# Exploring a minibinder's interface with Hcp

The target is Hcp, the type VI secretion system tube protein, from a Candidatus Rokubacteria bacterium: MAESIWIKVDGCKGEATDSKHTDEIDVDTWHWGLAAPIDPAGTGLSAGETTASALTVSKTFDMASPNLILFCASQKPLGKVVLTQRKRGDSPIENVKITMENAVVASVQDSGSGDGVPVTESVAFAFTGVSIEYTPQKDDGTAGAAVTAGWDFAKNQKK

The starting design is a 63-residue minibinder: SDRELVRLMARLVRTSSPEVQREIVRELNEMGYSNRQVRRMRRFFGRFYRSRPQFREILRGFE

Co-folded model of the target and the binder:
């Protein structure tokens, strides 16, 4: 496995055993996008119209799944949800950290064949703010300087 | 607490007793869930409970 990914949701215990991410939720993949609407009559982007997709993770069914289903059904405000990605290697670093603010579970979609194959699920998180921290790994394997960026969708402005 | 939410919901979908169901709904209301939220949670949670053996297995860890 080339990378390890975890997502932390307060009040929602997962099965991760990593010493830095104990009881977080193991994640297989994540997907997130940001789109700026294009005015068909215009020629540019408008900062007042920037939208974001929900951040979607794929995971295997685990002890977090009942809570995630109930959080979605109740539309529970989650506050902060944090995704962390760590590269595999001799000197692994946590190179991606995505912090979602004022988050809710927007959807939970489960998939399984019913023949004993583990259930997989796709969980989407909607939020009003996001912060992304990227830490490059230098040629000697050590962490370089982190770069951060963020956006507040409720105020439609850079954080 | 949110840790007890799963336990209460598991009991709610397993019991056939209307009296026990009403008591559990009251407990969920006391935790701050409206009747509409409880109906949605019951519907979604119950569907997974009935259709997914792996979901039922996970729930035994919350007993």
């Amino acid at each position: 496995m080339a990378e390890s990914i975890w997502i932390k949701v307060d009040g929602c215990k997962g099965e991760a055993t990593d010493s830095k991410h104990t009881d977080e939720i193991d994640v297989d993949t994540w997907h997130w996008g940001l789109a700026a609407p294009i005015d068909p009559a215009g020629t540019g982007l408008s900062a007042g119209e920037t939208t974001a997709s929900a951040l979607t993770v794929s995971k295997t069914f685990d002890m977090a799944s009942p809570n995630l289903i109930l959080f979605c059904a109740s539309q529970k405000p989650l506050g902060k949800v944090v995704l962390t990605q760590r590269k595999r290697g001799d000197s692994p670093i946590e190179n991606v950290k995505i912090t979602m603010e004022n988050a809710v579970v927007a959807s939970v979609q489960d998939s399984g064949s019913g023949d004993g194959v583990p259930v997989t699920e796709s969980v989407a998180f909607a939020f009003t703010g996001v912060s992304i921290e990227y830490t490059p790994q230098k040629d000697d394997g050590t962490a370089g300087a982190a770069v951060t960026a963020g956006w507040d969708f409720a105020k439609n402005q850079k954080k | 607490s949110d840790r007890e939410l799963v336990r209460l919901m598991a009991r709610l979908v397993r019991t056939s007793s209307p009296e026990v169901q009403r008591e559990i709904v009251r407990e969920l209301n006391e935790m701050g869930y409206s009747n509409r939220q409880v109906r949605r949670m019951r519907r979604f949670f119950g569907r997974f409970y009935r259709s997914r053996p792996q979901f039922r297995e996970i729930l035994r860890g919350f007993e």

The site centres on a target helix carrying Pro66, Ile69, Leu70, Ala73 and Ser74. Nearby lie a strand with Val108 and Asp110, and loops with Phe61, Lys76 and Val119. All structures and changes in binding described here are computed predictions, not measurements.

## 1. Phe48Val + Gln54Ile

What happens with Phe48Val + Gln54Ile, in binder helices 3 and 4?

Result: The mutant comes out far behind the starting design in the prediction. Val48 keeps target Ile69 but no longer reaches Asp110. Ile54 cannot make glutamine's hydrogen bond to the backbone of target Val117 and only grazes Phe61 and Val119. The binder shifts, and either loss could be responsible.

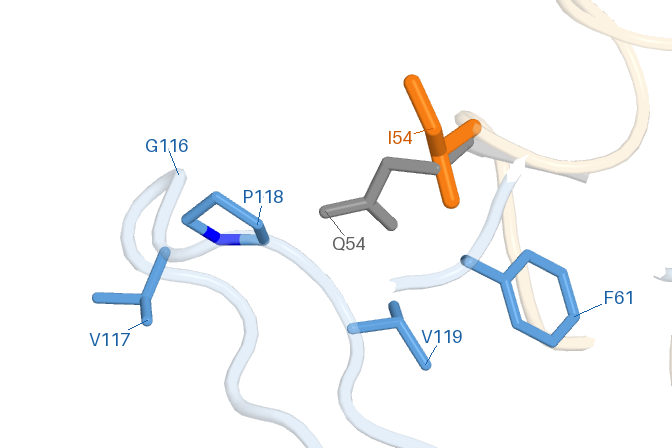
Gln54Ile beside target Phe61, Val117 and Val119, with the old side chain gray, the new one orange and target residues blue. These views use one predicted model apiece and draw its polar contacts as dashes; the discussion ignores those that don't recur across predictions.

## 2. Phe45Leu + Gln54Ser

How do the smaller side chains of Phe45Leu + Gln54Ser fare in the same helices?

Result: The prediction puts this pair far behind the start. Originally, Phe45 rests on target Pro66 and Leu70 while Gln54 bonds to the target backbone. The mutant cannot be placed reliably, so its contacts offer no explanation.

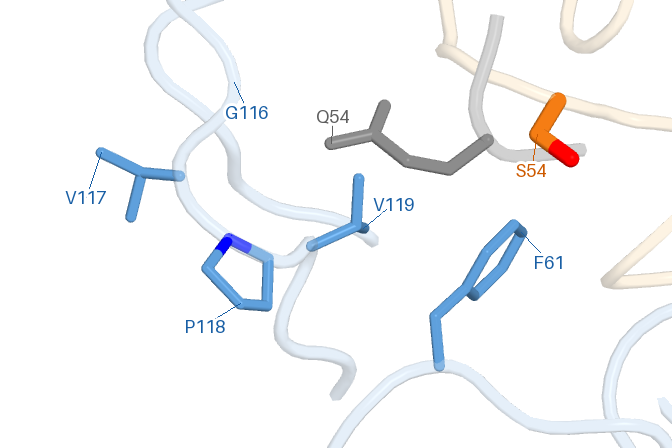
Gln54Ser, laid onto the earlier design's pose, near target Phe61, Val117 and Val119.

## 3. Phe44Gln + Ser51Arg

What does Phe44Gln + Ser51Arg do in binder helix 3?

Result: It comes out ahead in the prediction and becomes the best design so far. Gln44 lies against target Ala73 as phenylalanine did, so a ring seems unnecessary there. Neither serine nor arginine at 51 touches the target consistently, leaving the gain unexplained.

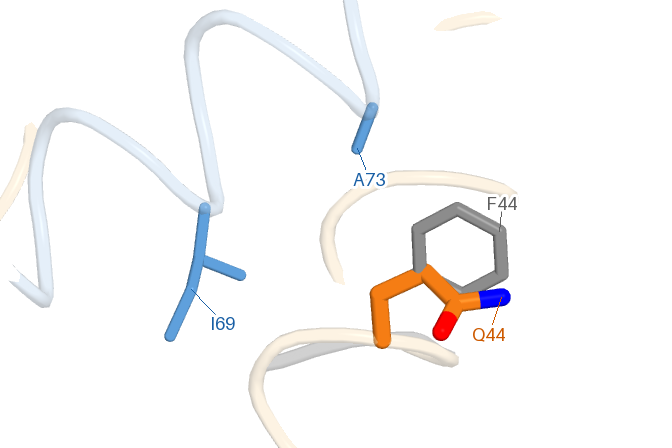
Phe44Gln beside target Ile69 and Ala73.

## 4. Met41Thr + Phe48Ser

Does helix 3 suit the small polar residues of Met41Thr + Phe48Ser?

Result: This mutant falls far behind the best design so far, with no dependable predicted placement. Met41 had covered target Leu70, Ala73 and Ser74, and Phe48 had met Ile69 and Asp110. Shorter, polar side chains probably cover this largely nonpolar surface poorly.

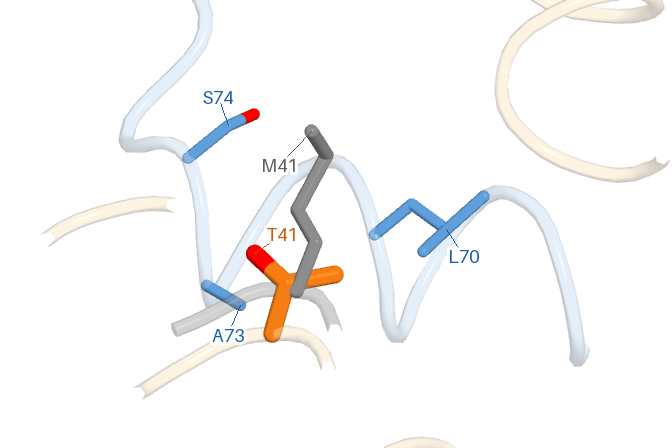
Met41Thr beside target Leu70, Ala73 and Ser74.

## 5. Gln54Trp

What follows from Gln54Trp alone, a large aromatic in helix 4?

Result: In the prediction, it lands far behind. In the best design so far, Gln54 touches target Val119 and hydrogen-bonds to its backbone. Tryptophan lies against target Phe61 and Val119 but loses that bond, suggesting that extra nonpolar contact cannot replace it.

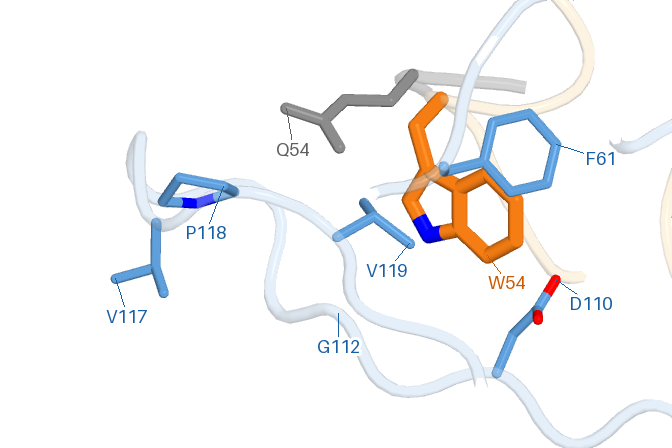
Gln54Trp among target Phe61, Val117, Pro118 and Val119.

## 6. Gln37Asp + Arg52Asn

How does Gln37Asp + Arg52Asn, in helix 3 and the following loop, compare?

Result: It comes out far behind, in a different predicted pose. Asp37 loses glutamine's hydrogen bond to the backbone of target Ser74, and Asn52 loses arginine's light touch on target Asp110 and Ser111. Both substitutions also make the binder more negative, and their effects cannot be separated.

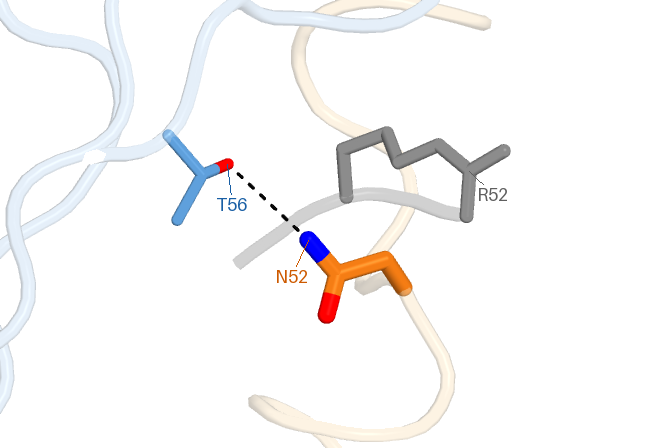
Arg52Asn near target Thr56, with the old binder laid onto the new pose.

## 7. Val25Thr

Does Val25Thr, exchanging a methyl for a hydroxyl in helix 2, matter?

Result: The mutant moves ahead in the prediction and is carried forward. Position 25 makes no lasting target contact before or after. Elsewhere, binder Arg51 gains a salt bridge with target Asp110, so the benefit may be indirect.

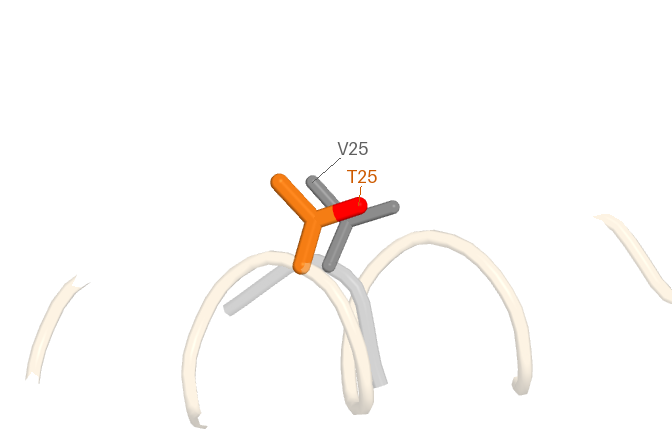
Val25Thr, with no target residue close enough to be drawn.

## 8. Phe45Leu + Arg52Trp

What about Phe45Leu + Arg52Trp, which removes an aromatic from helix 3 and adds one to the next loop?

Result: The pair comes out ahead in the prediction, and both substitutions stay. Leu45 preserves the contacts with target Pro66 and Leu70. Arg52 had touched target Phe61 and formed a salt bridge with Asp110; Trp52 spreads across Phe61, Asp110, Gly112 and Val119, and hydrogen-bonds to Asp110. Binder Phe48 also gains target Val108, and binder Phe55 gains target Ser65. A broad ring with a hydrogen-bond donor plausibly suits this mixed surface, though neither substitution is tested alone.

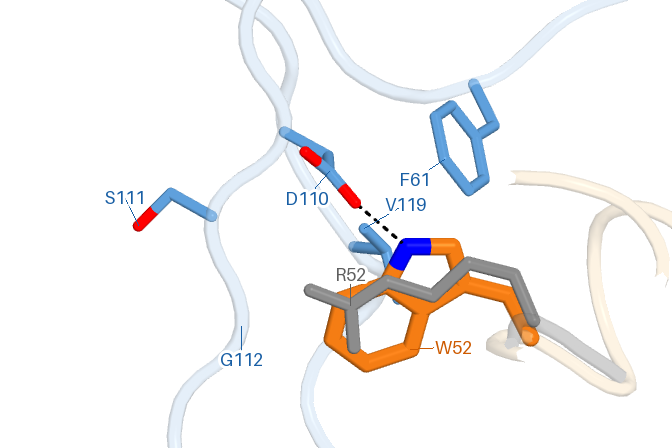
Arg52Trp among target Phe61, Asp110, Gly112 and Val119.

## 9. Met41Tyr + Phe55Leu

Where does Met41Tyr + Phe55Leu, in helices 3 and 4, end up?

Result: It ends up far behind, and the prediction settles on no trustworthy arrangement. Previously, Met41 lay across target Leu70, Ala73 and Ser74, and Phe55 across Phe61, Ser65, Pro66 and Ile69. A rigid tyrosine may crowd the first patch, or leucine may fit the second poorly.

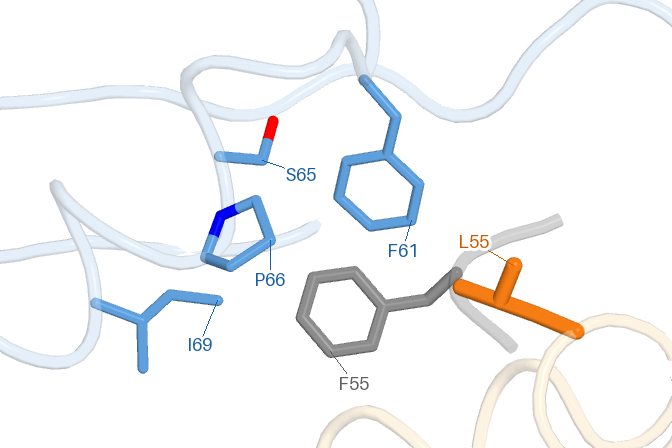
Phe55Leu, laid onto the earlier design's pose, beside target Phe61, Ser65, Pro66 and Ile69.

## 10. Asp2Glu + Phe55Met

What changes with Asp2Glu + Phe55Met, in helices 1 and 4?

Result: The mutant comes out about level in the prediction and is not kept. Glu2 reproduces aspartate's contacts with target Gly11 and Phe71 and its salt bridge with Lys76. Met55 holds target Phe61 and Pro66 but releases Ser65 and Ile69, while binder Leu45 trades target Pro66 for Ile69. Flexible methionine may allow compensating repacking.

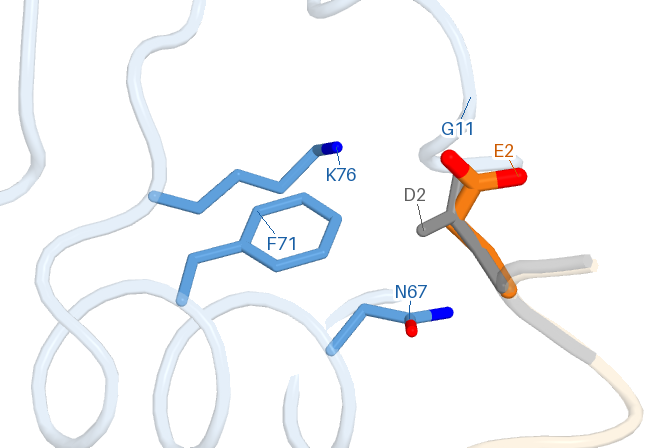
Asp2Glu near target Gly11, Phe71 and Lys76.

## 11. Leu5Val + Tyr33Phe

How does the binder take Leu5Val + Tyr33Phe, in helix 1 and a loop?

Result: The prediction is roughly unchanged, and the best design so far stands. Val5 only brushes target Leu70, where leucine sat firmly. Phe33 meets target Ser74 as tyrosine did, so the ring's hydroxyl appears dispensable.

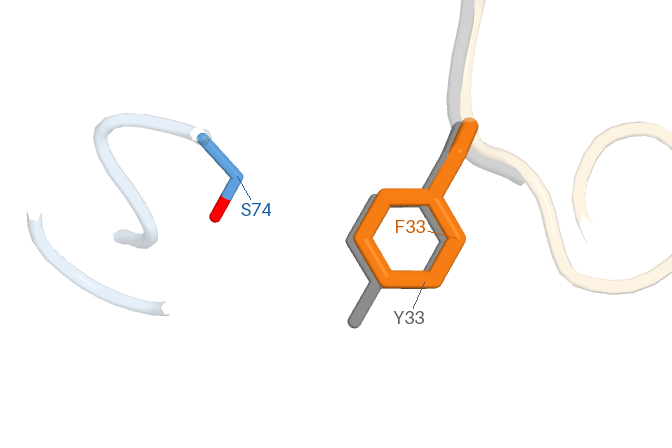
Tyr33Phe beside target Ser74.

## 12. Leu5Glu + Phe48Ile

What comes of Leu5Glu + Phe48Ile, in helices 1 and 3?

Result: This pair trails far behind in the prediction. Glu5 exchanges contact with target Leu70 for a salt bridge with Lys76. Ile48 keeps target Ile69 but loses Phe61, Val108 and Asp110. Binder Arg47 and Arg51 lose their salt bridges with target Asp110, and binder Leu45 leaves target Pro66. The new charge pair apparently cannot offset these losses.

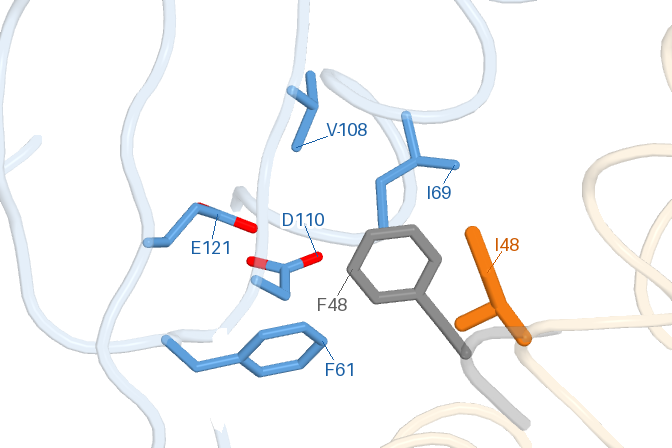
Phe48Ile among target Phe61, Ile69, Val108 and Asp110.

## 13. Tyr33Val + Phe48Glu

How does Tyr33Val + Phe48Glu fare, shrinking a loop residue and adding an acid to helix 3?

Result: It comes out behind in the prediction. Val33 loses target Ser74. Of the ring's former partners, Glu48 retains only target Ile69, and it puts negative charge near Asp110. Repulsion may help explain why binder Arg47, Arg51 and Trp52 all lose their polar bonds to that aspartate.

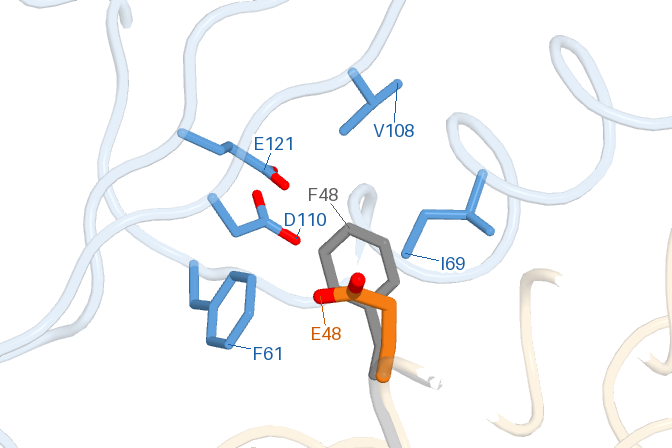
Phe48Glu among target Phe61, Ile69, Val108 and Asp110.

## 14. Leu59Ala

Does Leu59Ala, near the binder's end in helix 4, make a difference?

Result: The mutant drops far behind in the prediction and cannot be positioned with confidence. Leu59 had rested against target Pro66. Its nonpolar bulk probably supports that contact, the binder's own fold, or both.

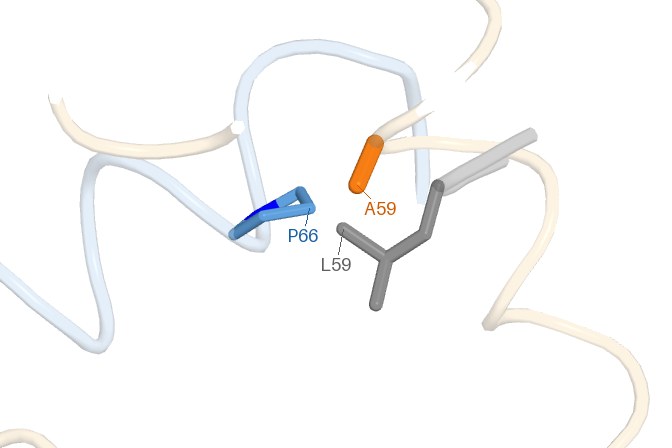
Leu59Ala beside target Pro66.

## 15. Gln54Ile + Ile58His

What if helix 4 carries Gln54Ile + Ile58His?

Result: The prediction leaves it far behind. Ile54 touches target Phe61 and Val119 but gives up Pro118 and the bond to Val119's backbone. His58 keeps target Phe61 and Pro66, exchanging Asp62 for Met63. Binder Leu45, Arg47 and Phe48 lose target Pro66, Asp110 and Phe61, respectively. The missing backbone bond is again a suspect, though histidine may contribute.

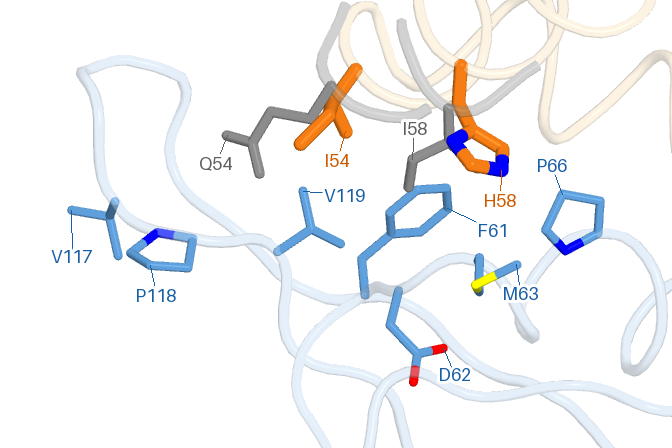
Gln54Ile + Ile58His near target Phe61, Asp62, Met63, Pro66 and Val119.

## 16. Arg51Ile + Phe55Val

How do the branched side chains of Arg51Ile + Phe55Val do in helices 3 and 4?

Result: They come out far behind in the prediction. Ile51 cannot form arginine's salt bridge with target Asp110, and short Val55 reaches only target Phe61, losing Ser65, Pro66 and Ile69. Binder Leu45, Arg47 and Phe48 suffer the same losses as in the previous mutant, suggesting a wider loosening.

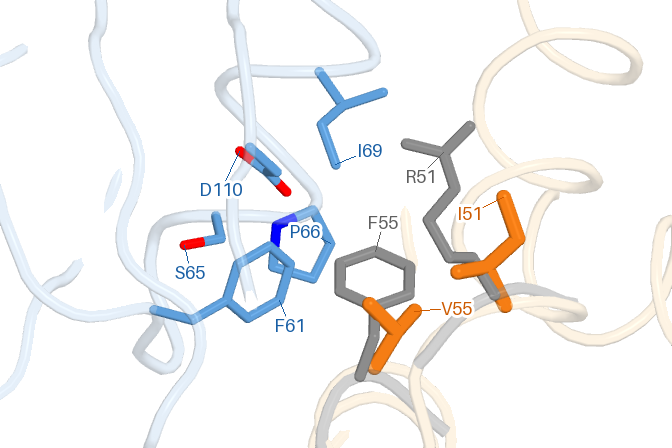
Arg51Ile + Phe55Val near target Phe61, Pro66, Ile69 and Asp110.

## The final design and what Hcp wants

The overall best is mutant 8, carrying Val25Thr + Phe44Gln + Phe45Leu + Ser51Arg + Arg52Trp. It comes out far ahead of the start, with a confidently predicted interface.

Its sequence is: SDRELVRLMARLVRTSSPEVQREITRELNEMGYSNRQVRRMRRQLGRFYRRWPQFREILRGFE

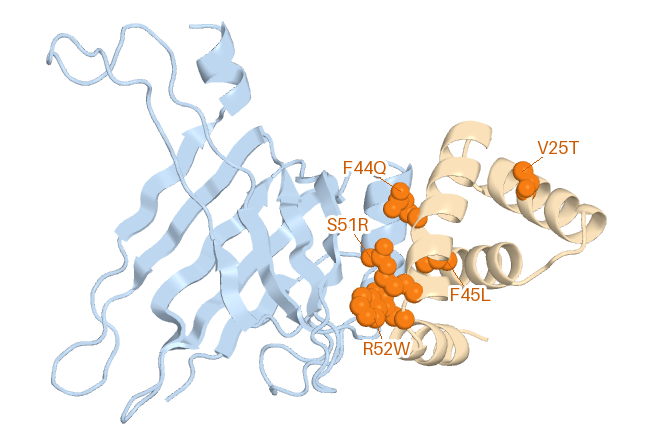
The final complex, with the target pale blue, the binder pale orange and side chains that differ from the start as orange spheres.

The predictions favor nonpolar coverage of the target helix and Phe61, supplied by binder Met41, Leu45, Phe48, Phe55, Ile58 and Leu59, with Leu5, Val6 and Met9 alongside. Methionine seems tolerated at 55, whereas every mutant replacing Phe48 falls behind, although always with a second substitution.

Around this core, they favor binder Gln54, and possibly Gln37, bonding to the target backbone, and binder Arg47, Arg51 and Trp52 engaging target Asp110. Either acid appears to serve at binder position 2, and tyrosine or phenylalanine at 33.

The clearest things to avoid, in the predictions, are trimming Leu59 to alanine and trading Gln54's hydrogen bond for bulk. Smaller side chains at binder position 48 and negative charge beside target Asp110 also look unfavorable.